Q: The target is a DUF427 domain-containing protein from Agaricales, with this sequence: MPRVMLNGTVLAQSDKTVVVEGNHYFPPSSVDKSLLSESKTHTVCPWKGTASYYNATVGKNEVNDIAWFYPHPSDKAKNIQDYVAFYKNKVEID

The starting binder is a nanobody, numbered sequentially along its chain: QVQLVESGGGVVQPGRSLRLSCAASGFSLSDYAMGWYRQAPGKQRELVARIGGVLGSTFYADSVKGRFTISRDNSKNTMYLQMNSLKPEDTAVYYCAARNAYKARGGYDYWGQGTQVTVSS

Predicted complex (target, then binder):
Amino acid sequence: MPRVMLNGTVLAQSDKTVVVEGNHYFPPSSVDKSLLSESKTHTVCPWKGTASYYNATVGKNEVNDIAWFYPHPSDKAKNIQDYVAFYKNKVEID
Amino acid sequence: QVQLVESGGGVVQPGRSLRLSCAASGFSLSDYAMGWYRQAPGKQRELVARIGGVLGSTFYADSVKGRFTISRDNSKNTMYLQMNSLKPEDTAVYYCAARNAYKARGGYDYWGQGTQVTVSS
Repeated sequence: MPRVMLNGTVLAQSDKTVVVEGNHYFPPSSVDKSLLSESKTHTVCPWKGTASYYNATVGKNEVNDIAWFYPHPSDKAKNIQDYVAFYKNKVEID
Repeated sequence: QVQLVESGGGVVQPGRSLRLSCAASGFSLSDYAMGWYRQAPGKQRELVARIGGVLGSTFYADSVKGRFTISRDNSKNTMYLQMNSLKPEDTAVYYCAARNAYKARGGYDYWGQGTQVTVSS
């Protein structure tokens, strides 16, 4: 079961992730969004659409742009709408 | 109406224990991440412990790890903070707070009024 941690605190856990291009996309209900805040960062993927980003704060530990999601994905990526993926170099995934 | 009410504070000697309660009304704790904060005179309010609403994961400030335990009882709609091995530096007003577990936004939706904990001989 994929589990995402930041300094020992679990940010997301689910056995229903979707893997796209080697990244686990977590269902929105499996993410503790109370540890997250919206980032101003947006990027464009040619086939998925515009990604929005989250920052995380756990205690004094602040990590900008730790995760991304597609609130309005292109048709080919509709199956991951609002699913949350995390940068592997900013979190621990096991 | 939504309300968080803390209880269980008091004056105790160093090395003793206290258990704080935070009773919620007007909403279900299961939809919220819950936290205990404290504020000593002349200091900023600081996070002591939190428990997640989605995953139930816990976080503790370094100053209380191994001494304090956060928990919740959904049947009583109540969160607890068990405080063992109390020290004078734990003296503060303790607040419970709730934040929607499904929304990524700053700040907490609800705060309690606070309960005083004083640790002195």

A: Every structure and binding outcome here is a prediction from a modelled interface, not a measurement.

Q: Would L55N strengthen how the binder grips the target?

A: Yes, it is predicted to strengthen binding. The starting design has no reliable pose, so what its CDR2 residue Leu55 does is unknown. With Asn55 the binder settles into place, resting that side chain on Val10 in a target strand. A polar side chain may suit this spot better than leucine. This mutant becomes the best design so far.

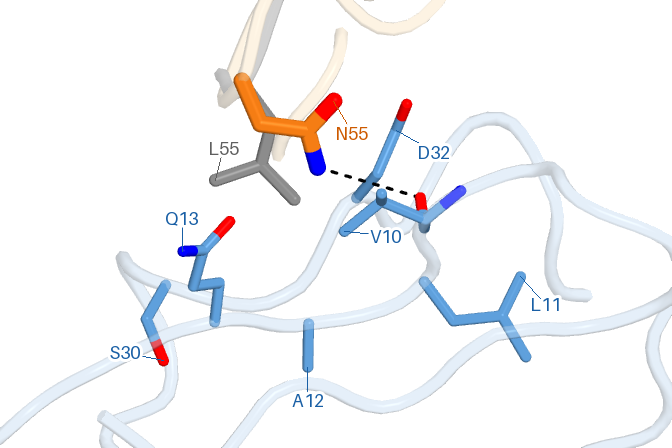
L55N near target Val10, Ser30 and Asp32, with the old side chain in gray, the new one in orange and target residues in blue. These views use one predicted model apiece and draw its polar contacts as dashes; the text goes by what most predictions agree on, which may be fewer bonds.

Q: If F59N were adopted, would it be worth keeping?

A: No, predicted binding declines. Phe59 in CDR2 lies against the target's Val58 and Gly59, and with asparagine there the binder has no dependable placement. A small amide probably cannot replace the ring's broad nonpolar surface.

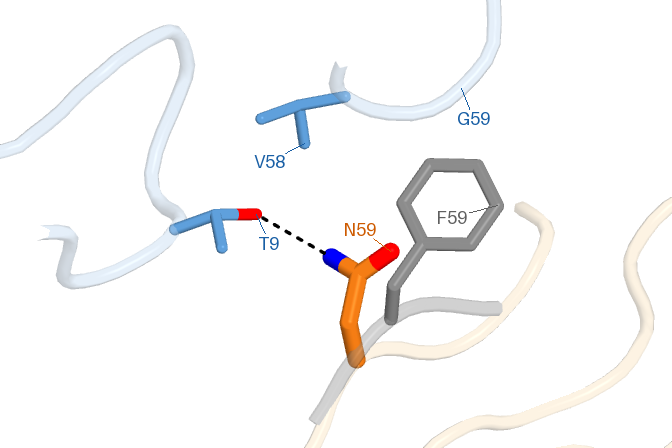
F59N beside target Thr9, Val58 and Gly59.

Q: What happens to binding if we go with S57V?

A: It is expected to get weaker. Ser57 in CDR2 sits against target Val10 and hydrogen-bonds to its backbone. Valine has no hydroxyl to make that bond, which may be why the pose becomes uncertain.

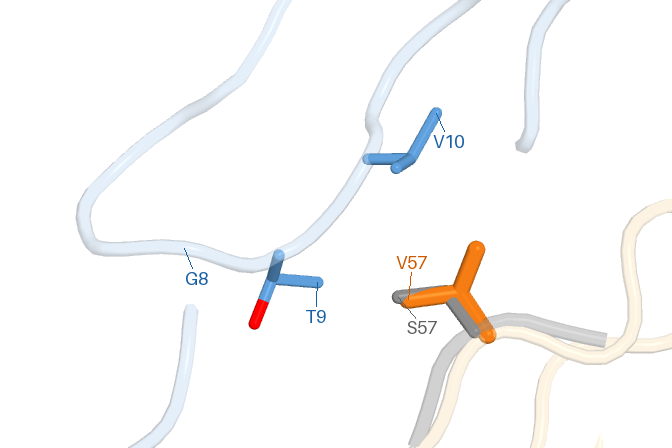
S57V laid onto the earlier design's pose, with target Gly8, Thr9 and Val10.

Q: Would S57F count as an affinity-maturing swap?

A: No, it sharply erodes predicted affinity, and no clear pose emerges. Phenylalanine also gives up the hydrogen bond to target Val10, and its ring is probably hard to fit so near the strand.

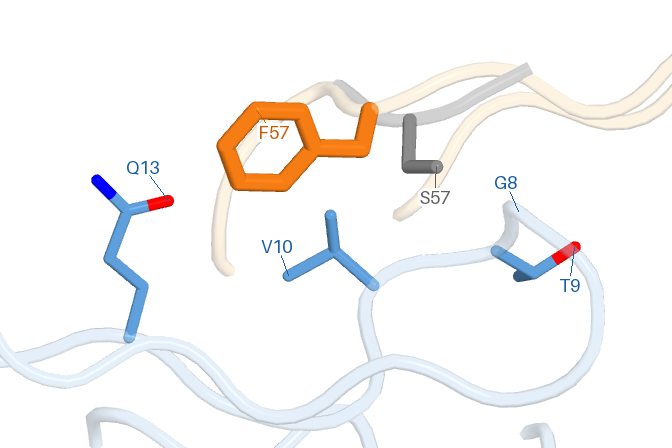
S57F near target Gly8, Thr9, Val10 and Gln13.

Q: Say we engineer A33S into the binder. Gain, loss, or no real change?

A: A predicted loss. Ala33 in CDR1 only grazes target Ser34, yet the serine mutant cannot be placed with confidence. So faint a contact doesn't explain the result.

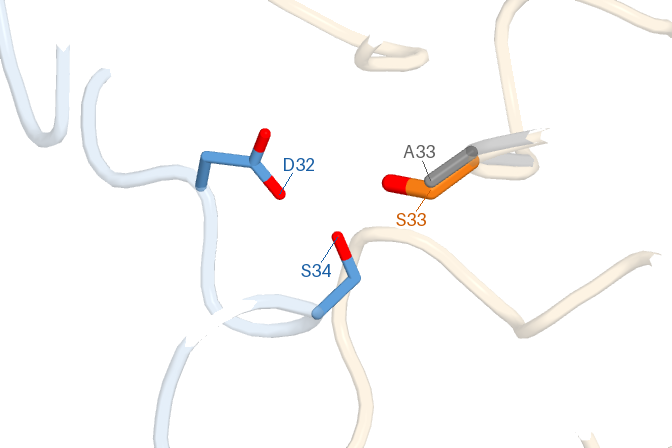
A33S laid onto the earlier design's pose, with target Asp32 and Ser34.

Q: What does K103R do to the binder's affinity?

A: It lowers the computed affinity a great deal. Lys103 in CDR3 just brushes the target's Lys33 and Ser34. Arginine keeps the positive charge, but the pose becomes unreliable, for reasons the contacts don't reveal.

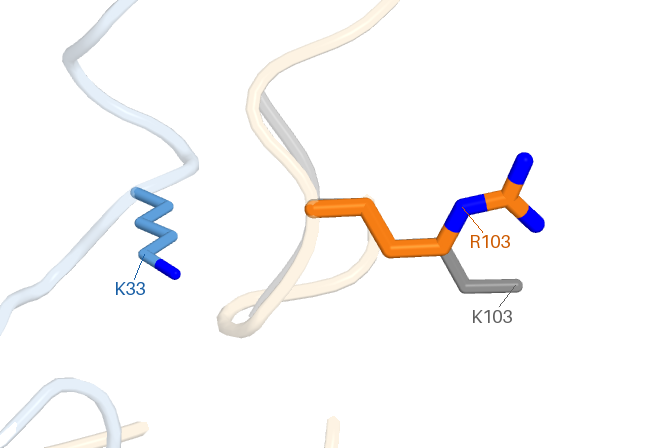
K103R beside target Lys33.

Q: Would N55R/S57K/R99K tighten the grip?

A: No, predicted binding stays roughly where it is. In the best design so far, Asn55 and Ser57 hold target Val10, while Arg99 in CDR3 leans on target Ser34 and hydrogen-bonds to the backbone there and at Leu36. The mutant takes a different pose, in which none of the swapped residues keeps a steady contact. It therefore says little about each swap in the earlier pose, and it is not carried forward.

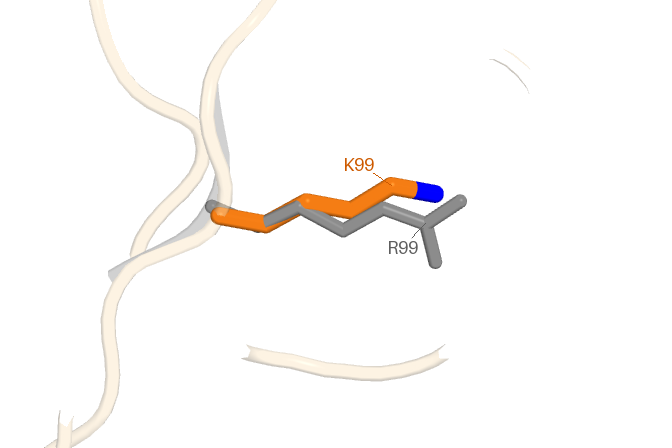
R99K with the old binder laid onto the new pose, where no target residue is close enough to be drawn.

Q: Would S57I be worth adopting?

A: No, modelled binding declines, and the pose is no longer well defined. Like valine and phenylalanine, isoleucine has a side chain that cannot hydrogen-bond to the backbone of target Val10. Extra nonpolar surface apparently doesn't compensate.

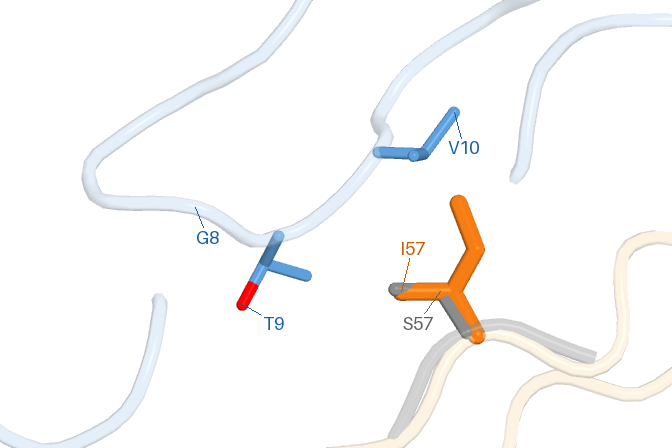
S57I laid onto the earlier design's pose, with target Gly8, Thr9 and Val10.

Q: What happens if we go with G106K?

A: Predicted binding improves greatly. Gly106 in CDR3 makes no lasting contact, whereas Lys106 reaches Ser37 on a target strand. That added packing may help, and replacing a flexible glycine may also steady the loop. The best design so far now carries L55N/G106K.

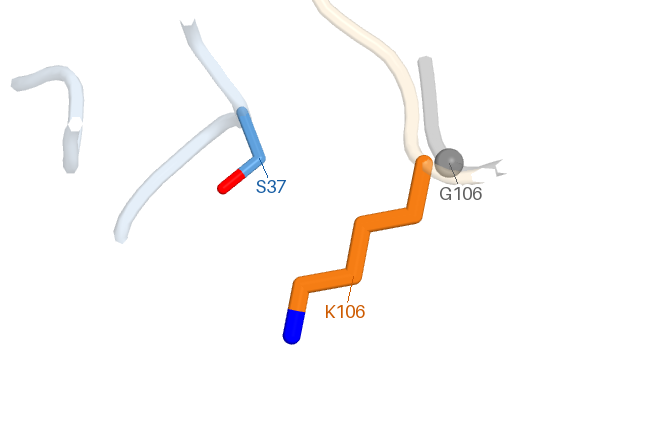
G106K beside target Ser37.

Q: Would V54H mature the affinity?

A: No, it erodes the expected affinity severely. The binder's Val54, in CDR2, nestles against target Ser30, Val31 and Asp32. Histidine keeps only the Asp32 contact, and neighbouring binder residue Asn55 comes away from target Val10. The larger, more polar ring seems to fit poorly enough to disturb the loop around it.

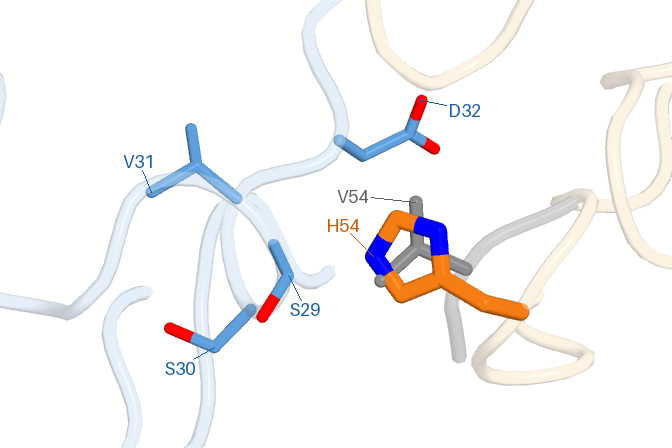
V54H with target Ser29, Ser30, Val31 and Asp32.

Q: Say we build in R99K/A104V/R105S. Gain, loss, or neither?

A: A predicted gain. All three swaps lie in CDR3. Lys99 keeps arginine's packing and backbone hydrogen bond at target Ser34, but drops the bond to Leu36. Val104 covers the target's Leu36, Ser37 and Tyr54, as alanine does, and also reaches Lys33. Ser105 gives up arginine's glancing touch on target Leu36, and the binder's Lys106 no longer rests on target Ser37.

Fuller packing by valine could outweigh those losses, but no swap can be credited alone. All three join the best design so far.

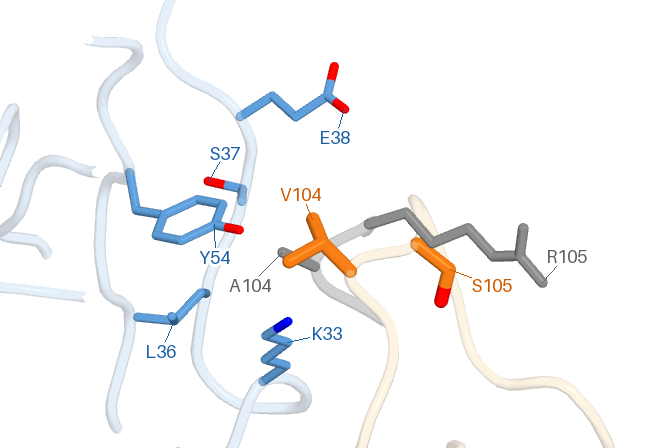
A104V/R105S with target Lys33, Leu36, Ser37, Glu38 and Tyr54.

Q: What does R50Y/G53D/V104Y do to affinity?

A: It lowers predicted affinity steeply and leaves no trustworthy pose. Arg50 in CDR2 forms a salt bridge with target Asp32, hydrogen-bonds to Ser34 and lies against Leu35. The binder's Gly53 skims that same Asp32, so the mutant removes a positive partner and puts a negative charge near an acidic residue. Tyrosine may also be too large for the place Val104 fills against target Leu36 and Tyr54. Any of these could contribute.

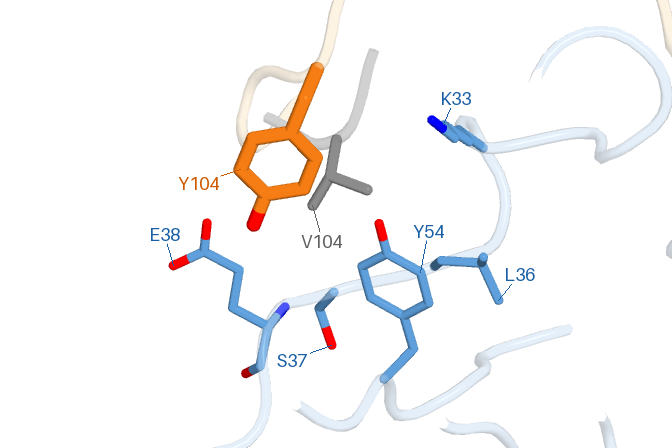
V104Y laid onto the earlier design's pose, with target Lys33, Leu36, Ser37 and Tyr54.

Q: Would S28T/G53A/F59N strengthen the binder's hold?

A: No, it weakens the modelled grip. Binder position 28, in CDR1, has no steady contact as either serine or threonine, and Ala53 loses glycine's light touch on target Asp32. Asn59 gains a hydrogen bond to target Thr9 but gives up the ring's packing on Val58 and Gly59. That fits the earlier decline with F59N alone, though the other swaps may share in this one.

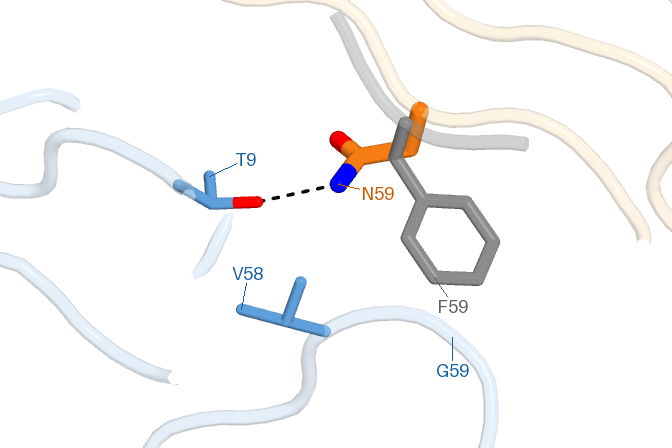
F59N with target Thr9, Val58 and Gly59.

Q: If S57I were added to the best design so far, with its altered CDR3, would it be worth keeping?

A: No, predicted binding declines heavily. Ser57 still packs against target Val10 and bonds to its backbone in this design, and isoleucine again leaves the pose unresolved. The CDR3 swaps apparently don't make that hydrogen bond dispensable.

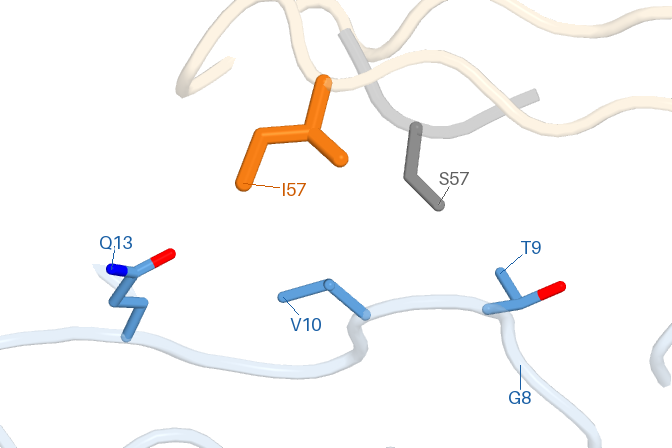
S57I near target Gly8, Thr9, Val10 and Gln13.

Q: And what happens with K103R in this background?

A: Nothing really; computed binding is roughly unchanged, so Lys103 stays. Either side chain only brushes the target's Lys33 and Ser34. The same swap carries a large predicted cost in the design with only L55N, so its effect seems to depend on the rest of CDR3.

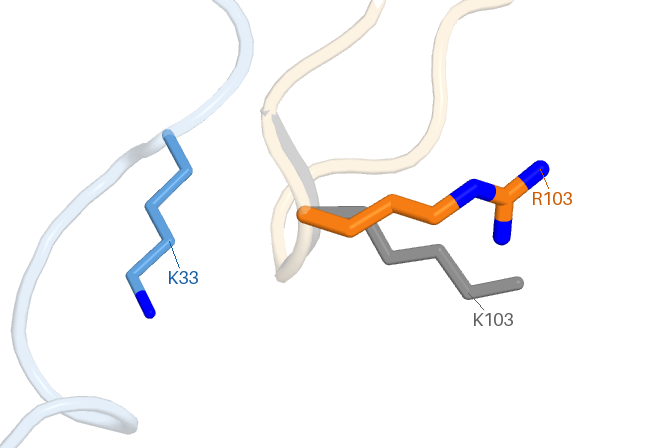
K103R with target Lys33.

Q: Would R50L be considered affinity-maturing?

A: No, it erodes predicted affinity. Leucine loses arginine's salt bridge to target Asp32 and hydrogen bond to Ser34, and scarcely reaches Leu35. The backbone of binder Gly53 picks up a hydrogen bond to target Asp32, apparently too little to compensate. Since this swap comes alone, it suggests that Arg50's charge and reach matter in themselves.

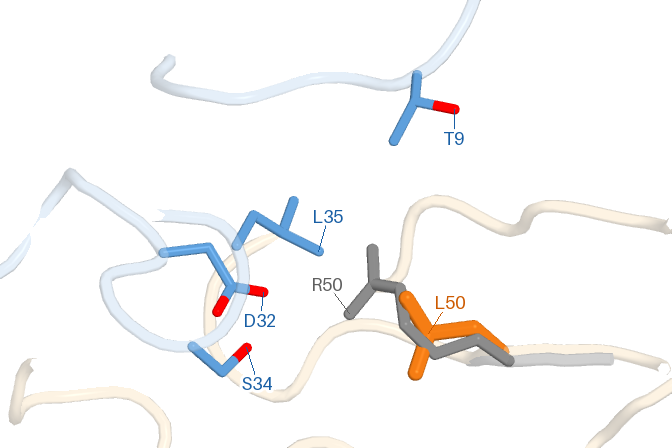
R50L with target Thr9, Asp32, Ser34 and Leu35.

Q: Which design comes out best overall?

A: The one carrying L55N/R99K/A104V/R105S/G106K. It is predicted to bind far better than the start, although confidence in its modelled interface is only moderate.

Its sequence is: QVQLVESGGGVVQPGRSLRLSCAASGFSLSDYAMGWYRQAPGKQRELVARIGGVNGSTFYADSVKGRFTISRDNSKNTMYLQMNSLKPEDTAVYYCAAKNAYKVSKGYDYWGQGTQVTVSS

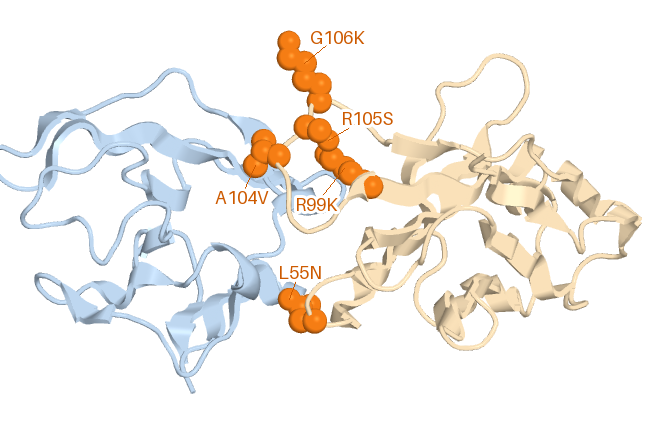
The whole final complex, with the target in pale blue, the binder in pale orange and the side chains that differ from the start as orange spheres.

Q: What does this target want from a binder?

A: The predictions favor an interface carried by CDR2 and CDR3. In CDR2, they favor long, positive Arg50 opposite target Asp32, compact Val54 against target Ser30 and Asp32, and aromatic Phe59 over target Val58 and Gly59. Small polar side chains suit binder positions 55 and 57: in the final design, both Asn55 and Ser57 hydrogen-bond to the backbone of target Val10.

In CDR3, they favor a long hydrogen-bond donor such as Lys99 for the backbone of target Ser34, and a modest nonpolar residue such as Val104 against target Lys33, Leu36, Ser37 and Tyr54. The binder's Ala101 pairs backbone to backbone with target Lys33, and its Tyr102 rests on target Ser29, though no mutant tests either. Lysine is favored over glycine at binder position 106, even though its contact doesn't persist in the final design.

The predictions disfavor nonpolar replacements for the binder's Ser57, histidine at 54, serine at 33, and losing the charge of Arg50 or the ring of Phe59. They also call for caution with conservative swaps such as K103R, whose effect can change with the surrounding loop.